Designing a minibinder against a CDI immunity protein domain

The starting design was a 93-residue minibinder set against a CDI immunity protein domain-containing protein from Bacillota.

Target sequence: MALNEKNYELVNEFMEQVCRLASLNSPRLFIDALKGFTLDKGIGGDGWWVTTEFFEAATMTESDIEYLGGRKFDGVVFDEAFNMSEPPTTLLSYQEFYDVLCEYVEKAIKDKDASFQDEAREYLHLFKGNHNLN

Starting binder sequence: MKEQVVENKEDLDNPESIPSSILVKQIDKDNPGDDIYLVIEMVPGDLEVKKKAVKLIKEHIEANGNTVIDSSDLKKKLKKIPGVLSVELYTIN

Backbone model:
């Protein structure tokens, strides 16, 4: 089943916000965000309207399952900040998240020096390994 | 461009050598659920702006340690300094 336009919108918005960090005068935060993904941690900022949460089906609580509309899930869930009424509908497997993340990160780092590129790619490889991805 | 990463007040001992970009990283060692980042951009070449910003950051760290309590208050105070161009707060959790 193809993702609806809203699902692409939330993913793209989040990835654009993350990749904007690489263009700050303080780009260390971009690398720390990528490191955070390897620890199943998301990132948020002032005025960000998309949130992320990482799930492993084996460790989900009853509250987690209720949040996802009665489902267990392995992957990354994107939601609108301040959504109080509906289960989120934008759910990417870890493989789908990794594929999109790689596309955005490679674009964001192509004009950066080799040391910065190597560090970003190292965290992408660690994320891939942590979840046994292709 | 290089930023000054600040995890302890000693990272700010020489304001003359601090670049116009500061990244304040706070990790609550007693409650390590959140990493809080405050990204501060200042006009280049103005030592008085740096001194004022450094003073506020040091006072915050001395009063609160490396905890995340009242980072929004620090943000508000820093934004009032003429020559501070932006102050943005980020959370990794």
């Amino acid at each position: 089943m193809a993702l609806n336009e809203k699902n692409y919108e939330l993913v793209n918005e989040f990835m654009e916000q993350v990749c904007r960090l690489a263009s700050l005068n303080s780009p260390r935060l971009f690398i720390d965000a990528l490191k955070g993904f390897t620890l199943d941690k998301g990132i948020g900022g002032d005025g960000w309207w998309v949130t992320t949460e990482f799930f492993e089906a084996a460790t989900m609580t009853e509250s987690d399952i209720e949040y996802l509309g009665g489902r267990k899930f392995d992957g990354v869930v994107f939601d609108e900040a301040f959504n109080m009424s509906e289960p989120p509908t934008t759910l990417l497997s870890y493989q789908e998240f990794y594929d999109v993340l790689c596309e955005y990160v490679e674009k964001a780092i192509k004009d950066k020096d080799a040391s910065f590129q190597d560090e970003a790619r190292e965290y992408l490889h660690l994320f891939k390994g942590n979840h046994n991805l292709n | 461009m290089k930023e000054q990463v600040v995890e302890n007040k000693e990272d700010l001992d020489n304001p003359e050598s601090i670049p116009s970009s500061i990244l304040v990283k706070q990790i609550d060692k007693d409650n390590p659920g959140d990493d809080i980042y405050l990204v501060i951009e200042m006009v280049p070449g103005d030592l008085e702006v740096k001194k004022k910003a450094v003073k506020l950051i040091k006072e915050h760290i001395e009063a609160n340690g490396n905890t995340v309590i009242d980072s929004s208050d620090l943000k508000k105070k820093l934004k009032k300094i003429p020559g501070v161009l932006s102050v943005e707060l980020y959370t990794i959790n």

All structures and effects on binding described here were computed, and none was measured.

The binder's last strand, through Leu89, Thr91 and Asn93, formed backbone hydrogen bonds with target Asp46, Gly44 and Gly42. From this strand, Tyr90 rested against target Leu21, Leu29 and Trp48, and Ile92 against target Asp32, Lys41 and Ile43. Binder Tyr37 hydrogen-bonded to target Asp32, binder Lys75 formed a salt bridge with target Asp46, and binder Glu3, Ser21, Leu23 and Glu41 met the target between Asn25 and Arg28.

Each candidate carried changes to the parent sequence, the best binder up to that point, and was compared with it.

1. I22H + E41L made predicted binding far weaker. In the parent sequence, Ile22 had only grazed target Ser26, while Glu41 had hydrogen-bonded to target Asn25. Leucine cannot make that bond, and histidine may have disturbed the binder's second strand, but without a reliable pose both explanations remained guesses.

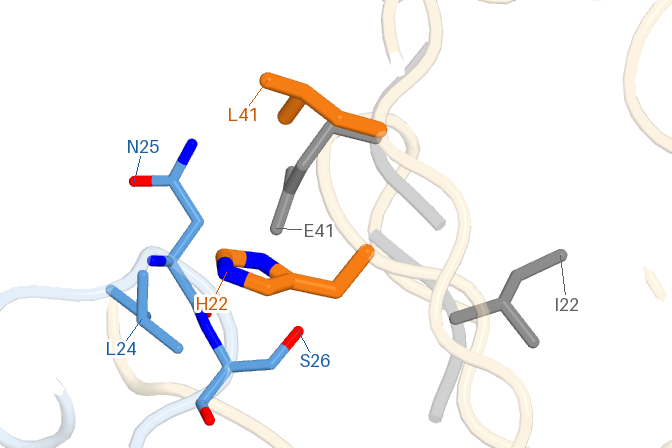
E41L and I22H near target Leu24, Asn25 and Ser26, with old side chains gray, new ones orange and target residues blue. Dashes in these pictures mark polar contacts in a single prediction; the text follows the consensus of the predictions, so the two can differ.

2. K29D + Y90F + T91I left predicted binding about the same, so the parent sequence stayed. Phe90 kept the tyrosine's hydrophobic partners and added target Ile43, suggesting that the hydroxyl was dispensable. Ile91 preserved the backbone bond and lay against target Gly44 and Gly45, while binder position 29 remained off the interface. Lost contacts, including binder Ile92 with target Ile43, may have offset the gains.

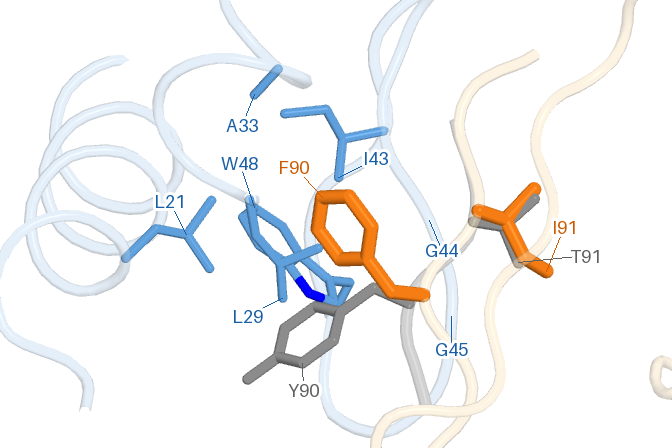
Y90F and T91I beside target Leu21, Leu29, Ile43 and Trp48.

3. With Y90F + I92R, the candidate was far less likely to bind, by the model, and could not be placed with confidence. Since Phe90 had just been tolerated, suspicion fell on Arg92, a long, charged side chain where a compact isoleucine had fitted against target Lys41 and Ile43.

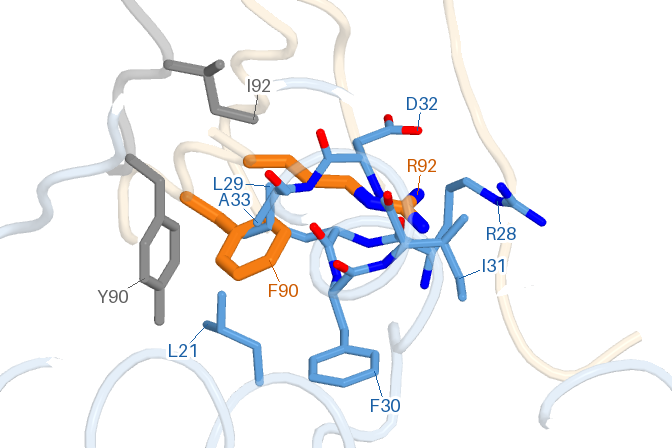
Y90F and I92R overlaid on the parent pose, near target Leu29 and Asp32.

4. E3R + I22Y left predicted binding essentially unchanged and was not kept. Arg3 gave up the glutamate's contact with target Ser26 and its hydrogen bond to the backbone of target Arg28. Tyr22 found no lasting partner, and binder Ser21 and Leu23 also lost interactions. The contacts did not explain why this cost so little.

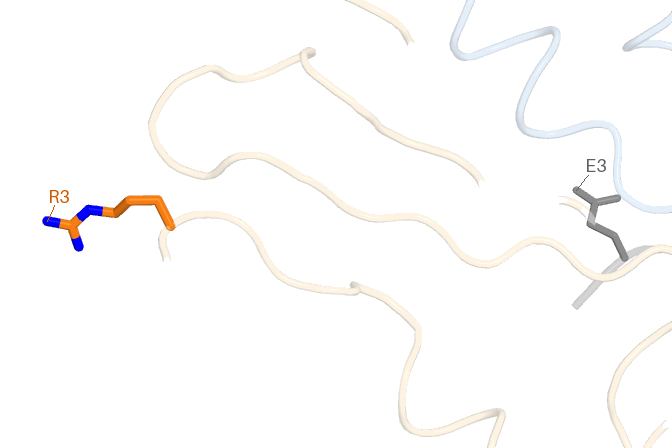
E3R, with no target residue close enough to draw.

5. Predicted binding was far weaker after I92Y + N93S, and no dependable pose emerged. Serine could in principle keep Asn93's backbone bond to target Gly42. The likelier cause was the tyrosine ring crowding Ile92's place among target Asp32, Lys41 and Ile43, though neither change was tested alone.

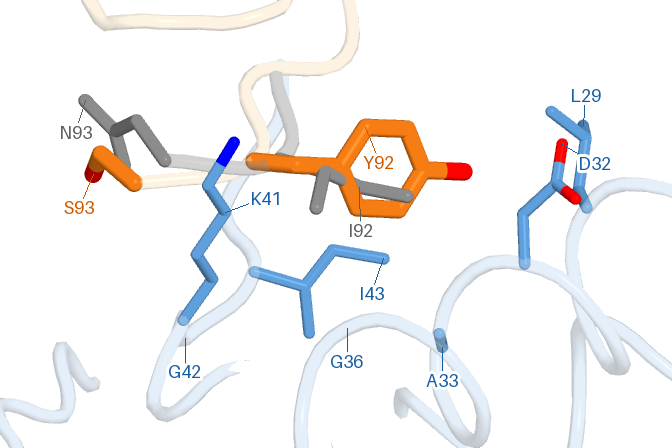
I92Y and N93S beside target Asp32, Lys41, Gly42 and Ile43.

6. L23N + Y90K made the binder far less likely to bind, by the model. Leu23 had leaned on target Arg28, and Tyr90 had covered the target's leucine and tryptophan patch. Both became polar, and the pose became uncertain. Burying a lysine charge in that patch was plausibly the greater cost.

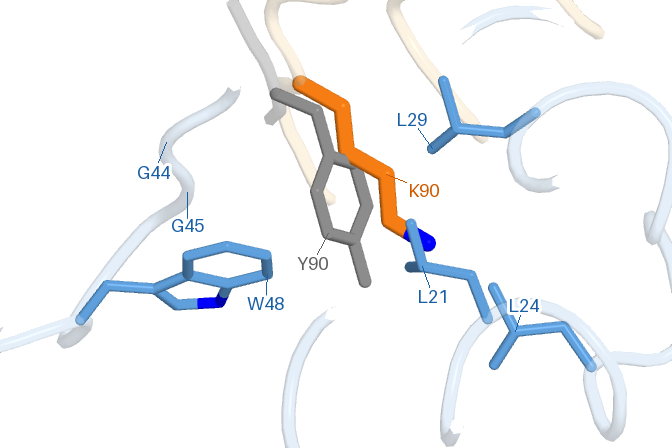
Y90K overlaid on the parent pose, near target Leu21, Leu29 and Trp48.

7. For E3M + P32F + Y90F, predicted binding was far weaker, with no reliable placement. Earlier candidates had tolerated Phe90 and the loss of Glu3, which pointed tentatively to P32F. Binder Pro32 had only brushed target Lys41, but its rigid ring may have shaped its loop.

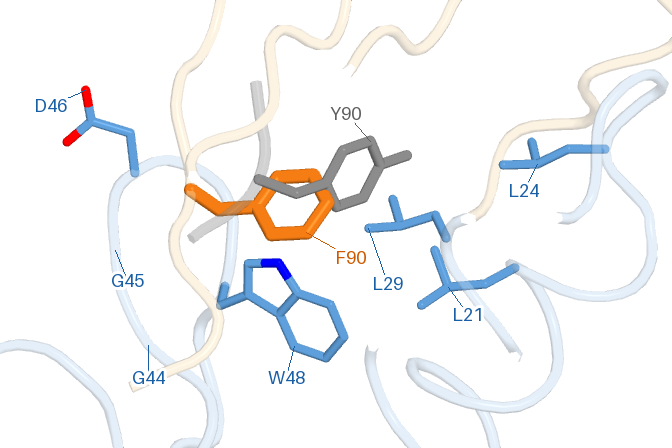
Y90F beside target Leu21, Leu29 and Trp48.

8. E3R + S21P gave weaker predicted binding. Arg3 again had no steady partner. Ser21 had touched target Asn25 and hydrogen-bonded to target Ser26, whereas Pro21 merely skimmed Asn25. E3R had appeared in a neutral candidate, so proline, which lacks both a hydroxyl and the backbone NH used in strand pairing, seemed the likelier liability.

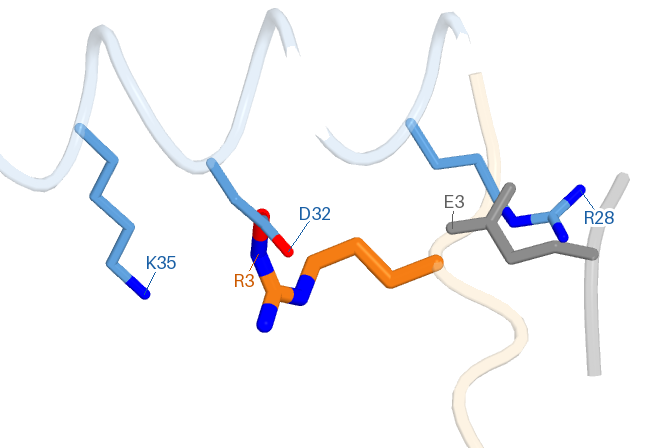
E3R with target Arg28, Asp32 and Lys35.

9. M1I + E3D + K75E left the candidate less likely to bind, by the model. Ile1 and Asp3 lost their predecessors' contacts with the target between Asn25 and Arg28. On the binder's third helix, Glu75 replaced the salt bridge to target Asp46 with a meeting of negative charges, which probably contributed.

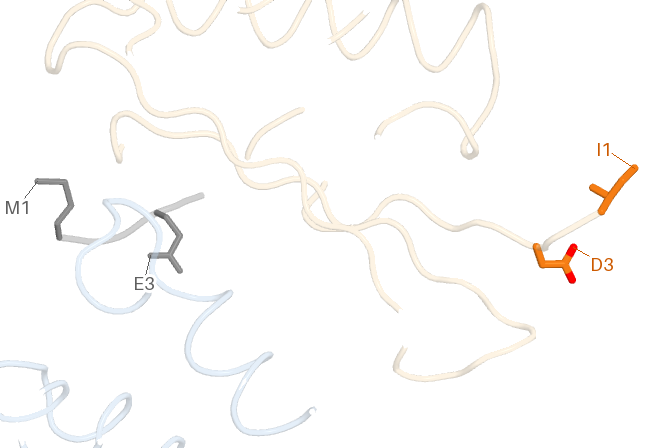
E3D and M1I, with no target residue close enough to draw.

10. With P15V + M42I + D73E, predicted binding was stronger, and this became the parent sequence. None of these positions touched the target steadily, before or after. Elsewhere, binder Glu3 gained contact with target Pro27 and Arg28, and binder Val5 with Arg28. Binder Glu88 no longer sat close to the like-charged target Asp46, although binder Ser21 lost its hydrogen bond. The benefit was presumably indirect and could not be credited to one change.

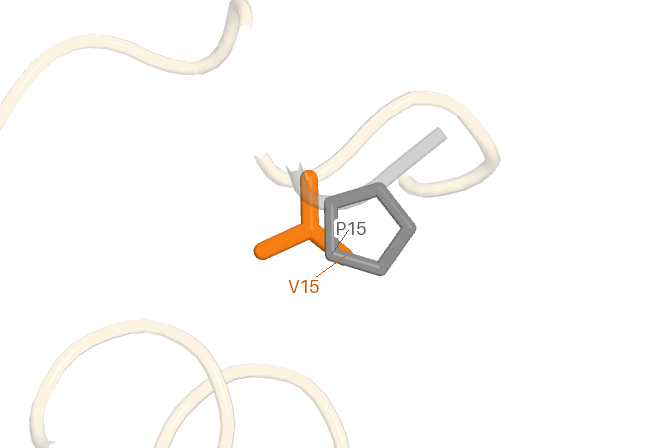
P15V, with no target residue close enough to draw.

11. D34K + L89K + Y90R made predicted binding far weaker and left the pose unresolved. Asp34 had lightly touched target Lys41, which a lysine might repel. Leu89 had bonded through its backbone to target Asp46, and beside it Arg90 brought a charge to the hydrophobic patch, probably a poor match.

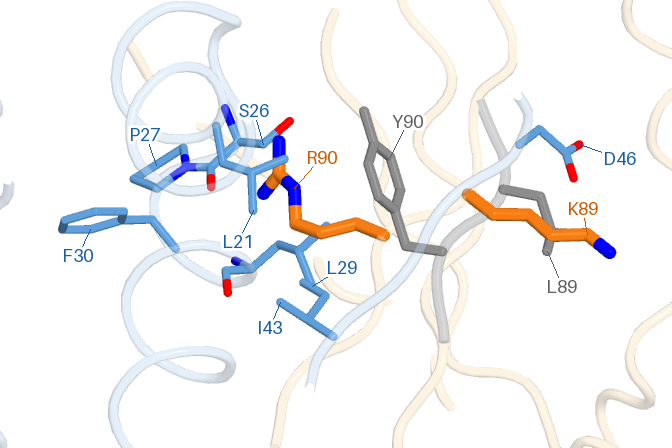
Y90R and L89K overlaid on the parent pose, near target Leu21, Leu29 and Asp46.

12. After E3D + N93H, the binder was less likely to bind, by the model. The shorter Asp3 kept the hydrogen bond to target Arg28 but no longer reached target Pro27. His93 kept the backbone bond to target Gly42 and added contact with target Ile43. Such small differences did not clearly explain the decline.

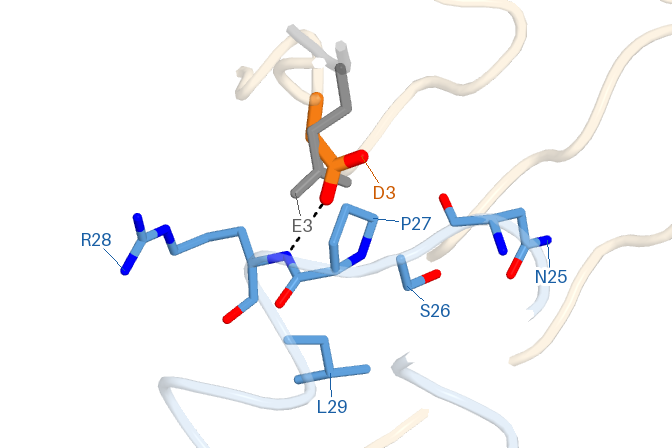
E3D beside target Ser26, Pro27 and Arg28.

13. Predicted binding was far weaker with S21N + L89N + Y90G, for which no trustworthy pose was found. Ser21 had by now only skimmed target Asn25. More probably, glycine left the hydrophobic patch uncovered and, together with Asn89, loosened the strand that paired with the target.

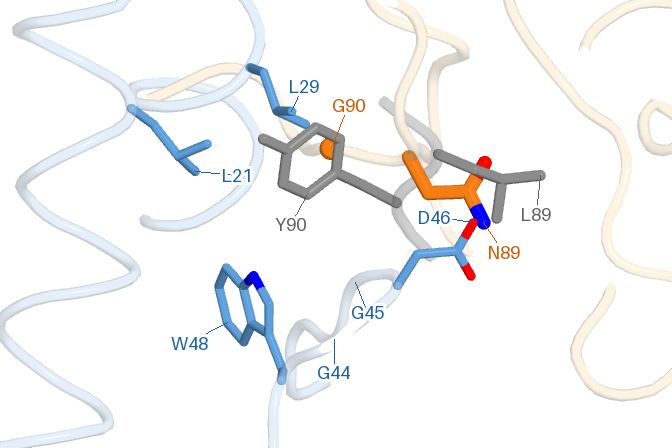
Y90G and L89N overlaid on the parent pose, near target Leu21, Leu29 and Trp48.

14. E3K + S21T + Y90E was far less likely to bind, by the model, and its position was uncertain. Lys3 reversed a charge beside target Arg28, while Thr21 was a mild substitution. Glu90 fitted a pattern: every candidate without an aromatic ring there had fared much worse, though always with other changes present.

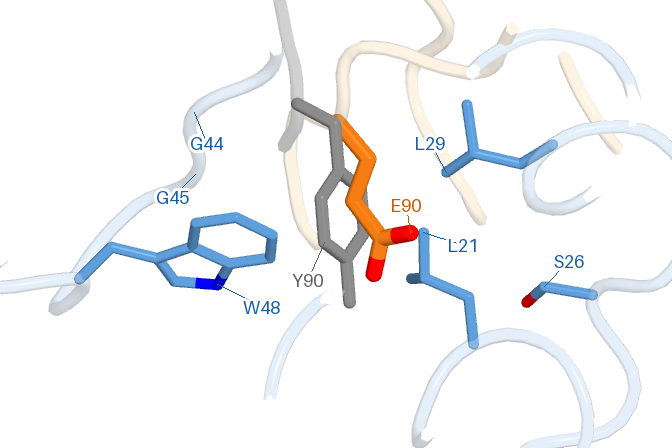
Y90E overlaid on the parent pose, near target Leu21, Leu29 and Trp48.

15. L23V + D34Q weakened predicted binding. The shorter Val23 lost leucine's contact with target Arg28 and only grazed target Ser26. Gln34 lost a faint touch on target Lys41, and binder Glu3 slipped off target Pro27. Leucine's reach may have mattered, although the loss of Asp34's charge could also have contributed.

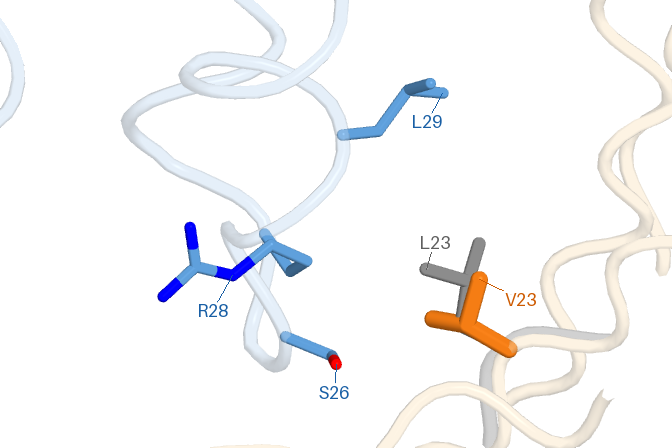
L23V near target Ser26, Arg28 and Leu29.

16. I27K + V39K strengthened predicted binding and was carried forward. On the binder's third strand, Lys39 kept valine's contact with target Ser26 and added a hydrogen bond to the backbone of target Asn25, as suits a long side chain ending in a donor. Binder Leu89 regained a hydrogen bond to target Asp46, while binder Glu3 lost its packing against target Arg28. Binder position 27 stayed off the interface, making Lys39 the likelier, but unproven, source of the gain.

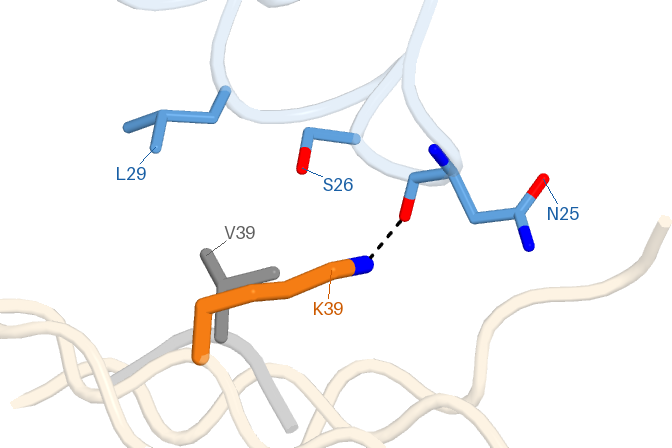
V39K beside target Asn25, Ser26 and Leu29.

Candidate 16 was the best overall, combining P15V + M42I + D73E with I27K + V39K. Its predicted binding was far stronger than the starting design's, and its interface was modelled with confidence.

Final binder sequence: MKEQVVENKEDLDNVESIPSSILVKQKDKDNPGDDIYLKIEIVPGDLEVKKKAVKLIKEHIEANGNTVIDSSELKKKLKKIPGVLSVELYTIN

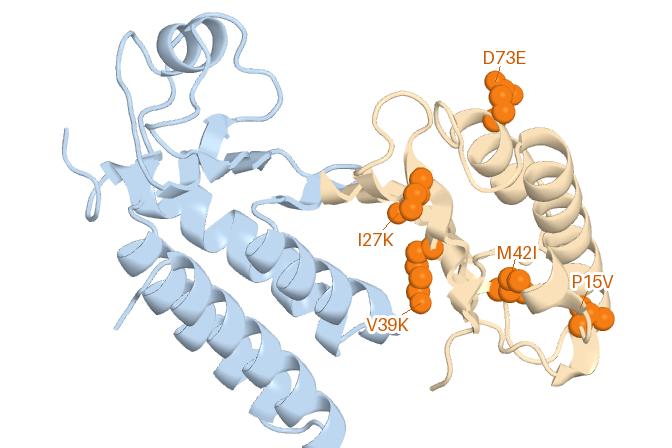
The final complex, with the target pale blue, the binder pale orange and side chains that differ from the start as orange spheres.

For this target, the predictions favored a binder strand, residues 89 to 93, paired with the backbone of target Gly42, Gly44 and Asp46. They favored an aromatic ring at binder position 90, tyrosine or apparently phenylalanine, over target Leu21, Leu29 and Trp48, and a compact hydrophobic isoleucine at 92. Around this core, the best design offered Lys75 to target Asp46, Tyr37 and Lys25 to target Asp32, and Lys39 to the backbone of target Asn25. Its Glu3, Val5 and Leu23 met target Arg28, although Glu3 had seemed replaceable early on.

With the caution that changes always came in groups, the predictions argued against charge or glycine at binder position 90, arginine or tyrosine at 92, an acid at 75, proline at 21, and a shorter or polar side chain at 23.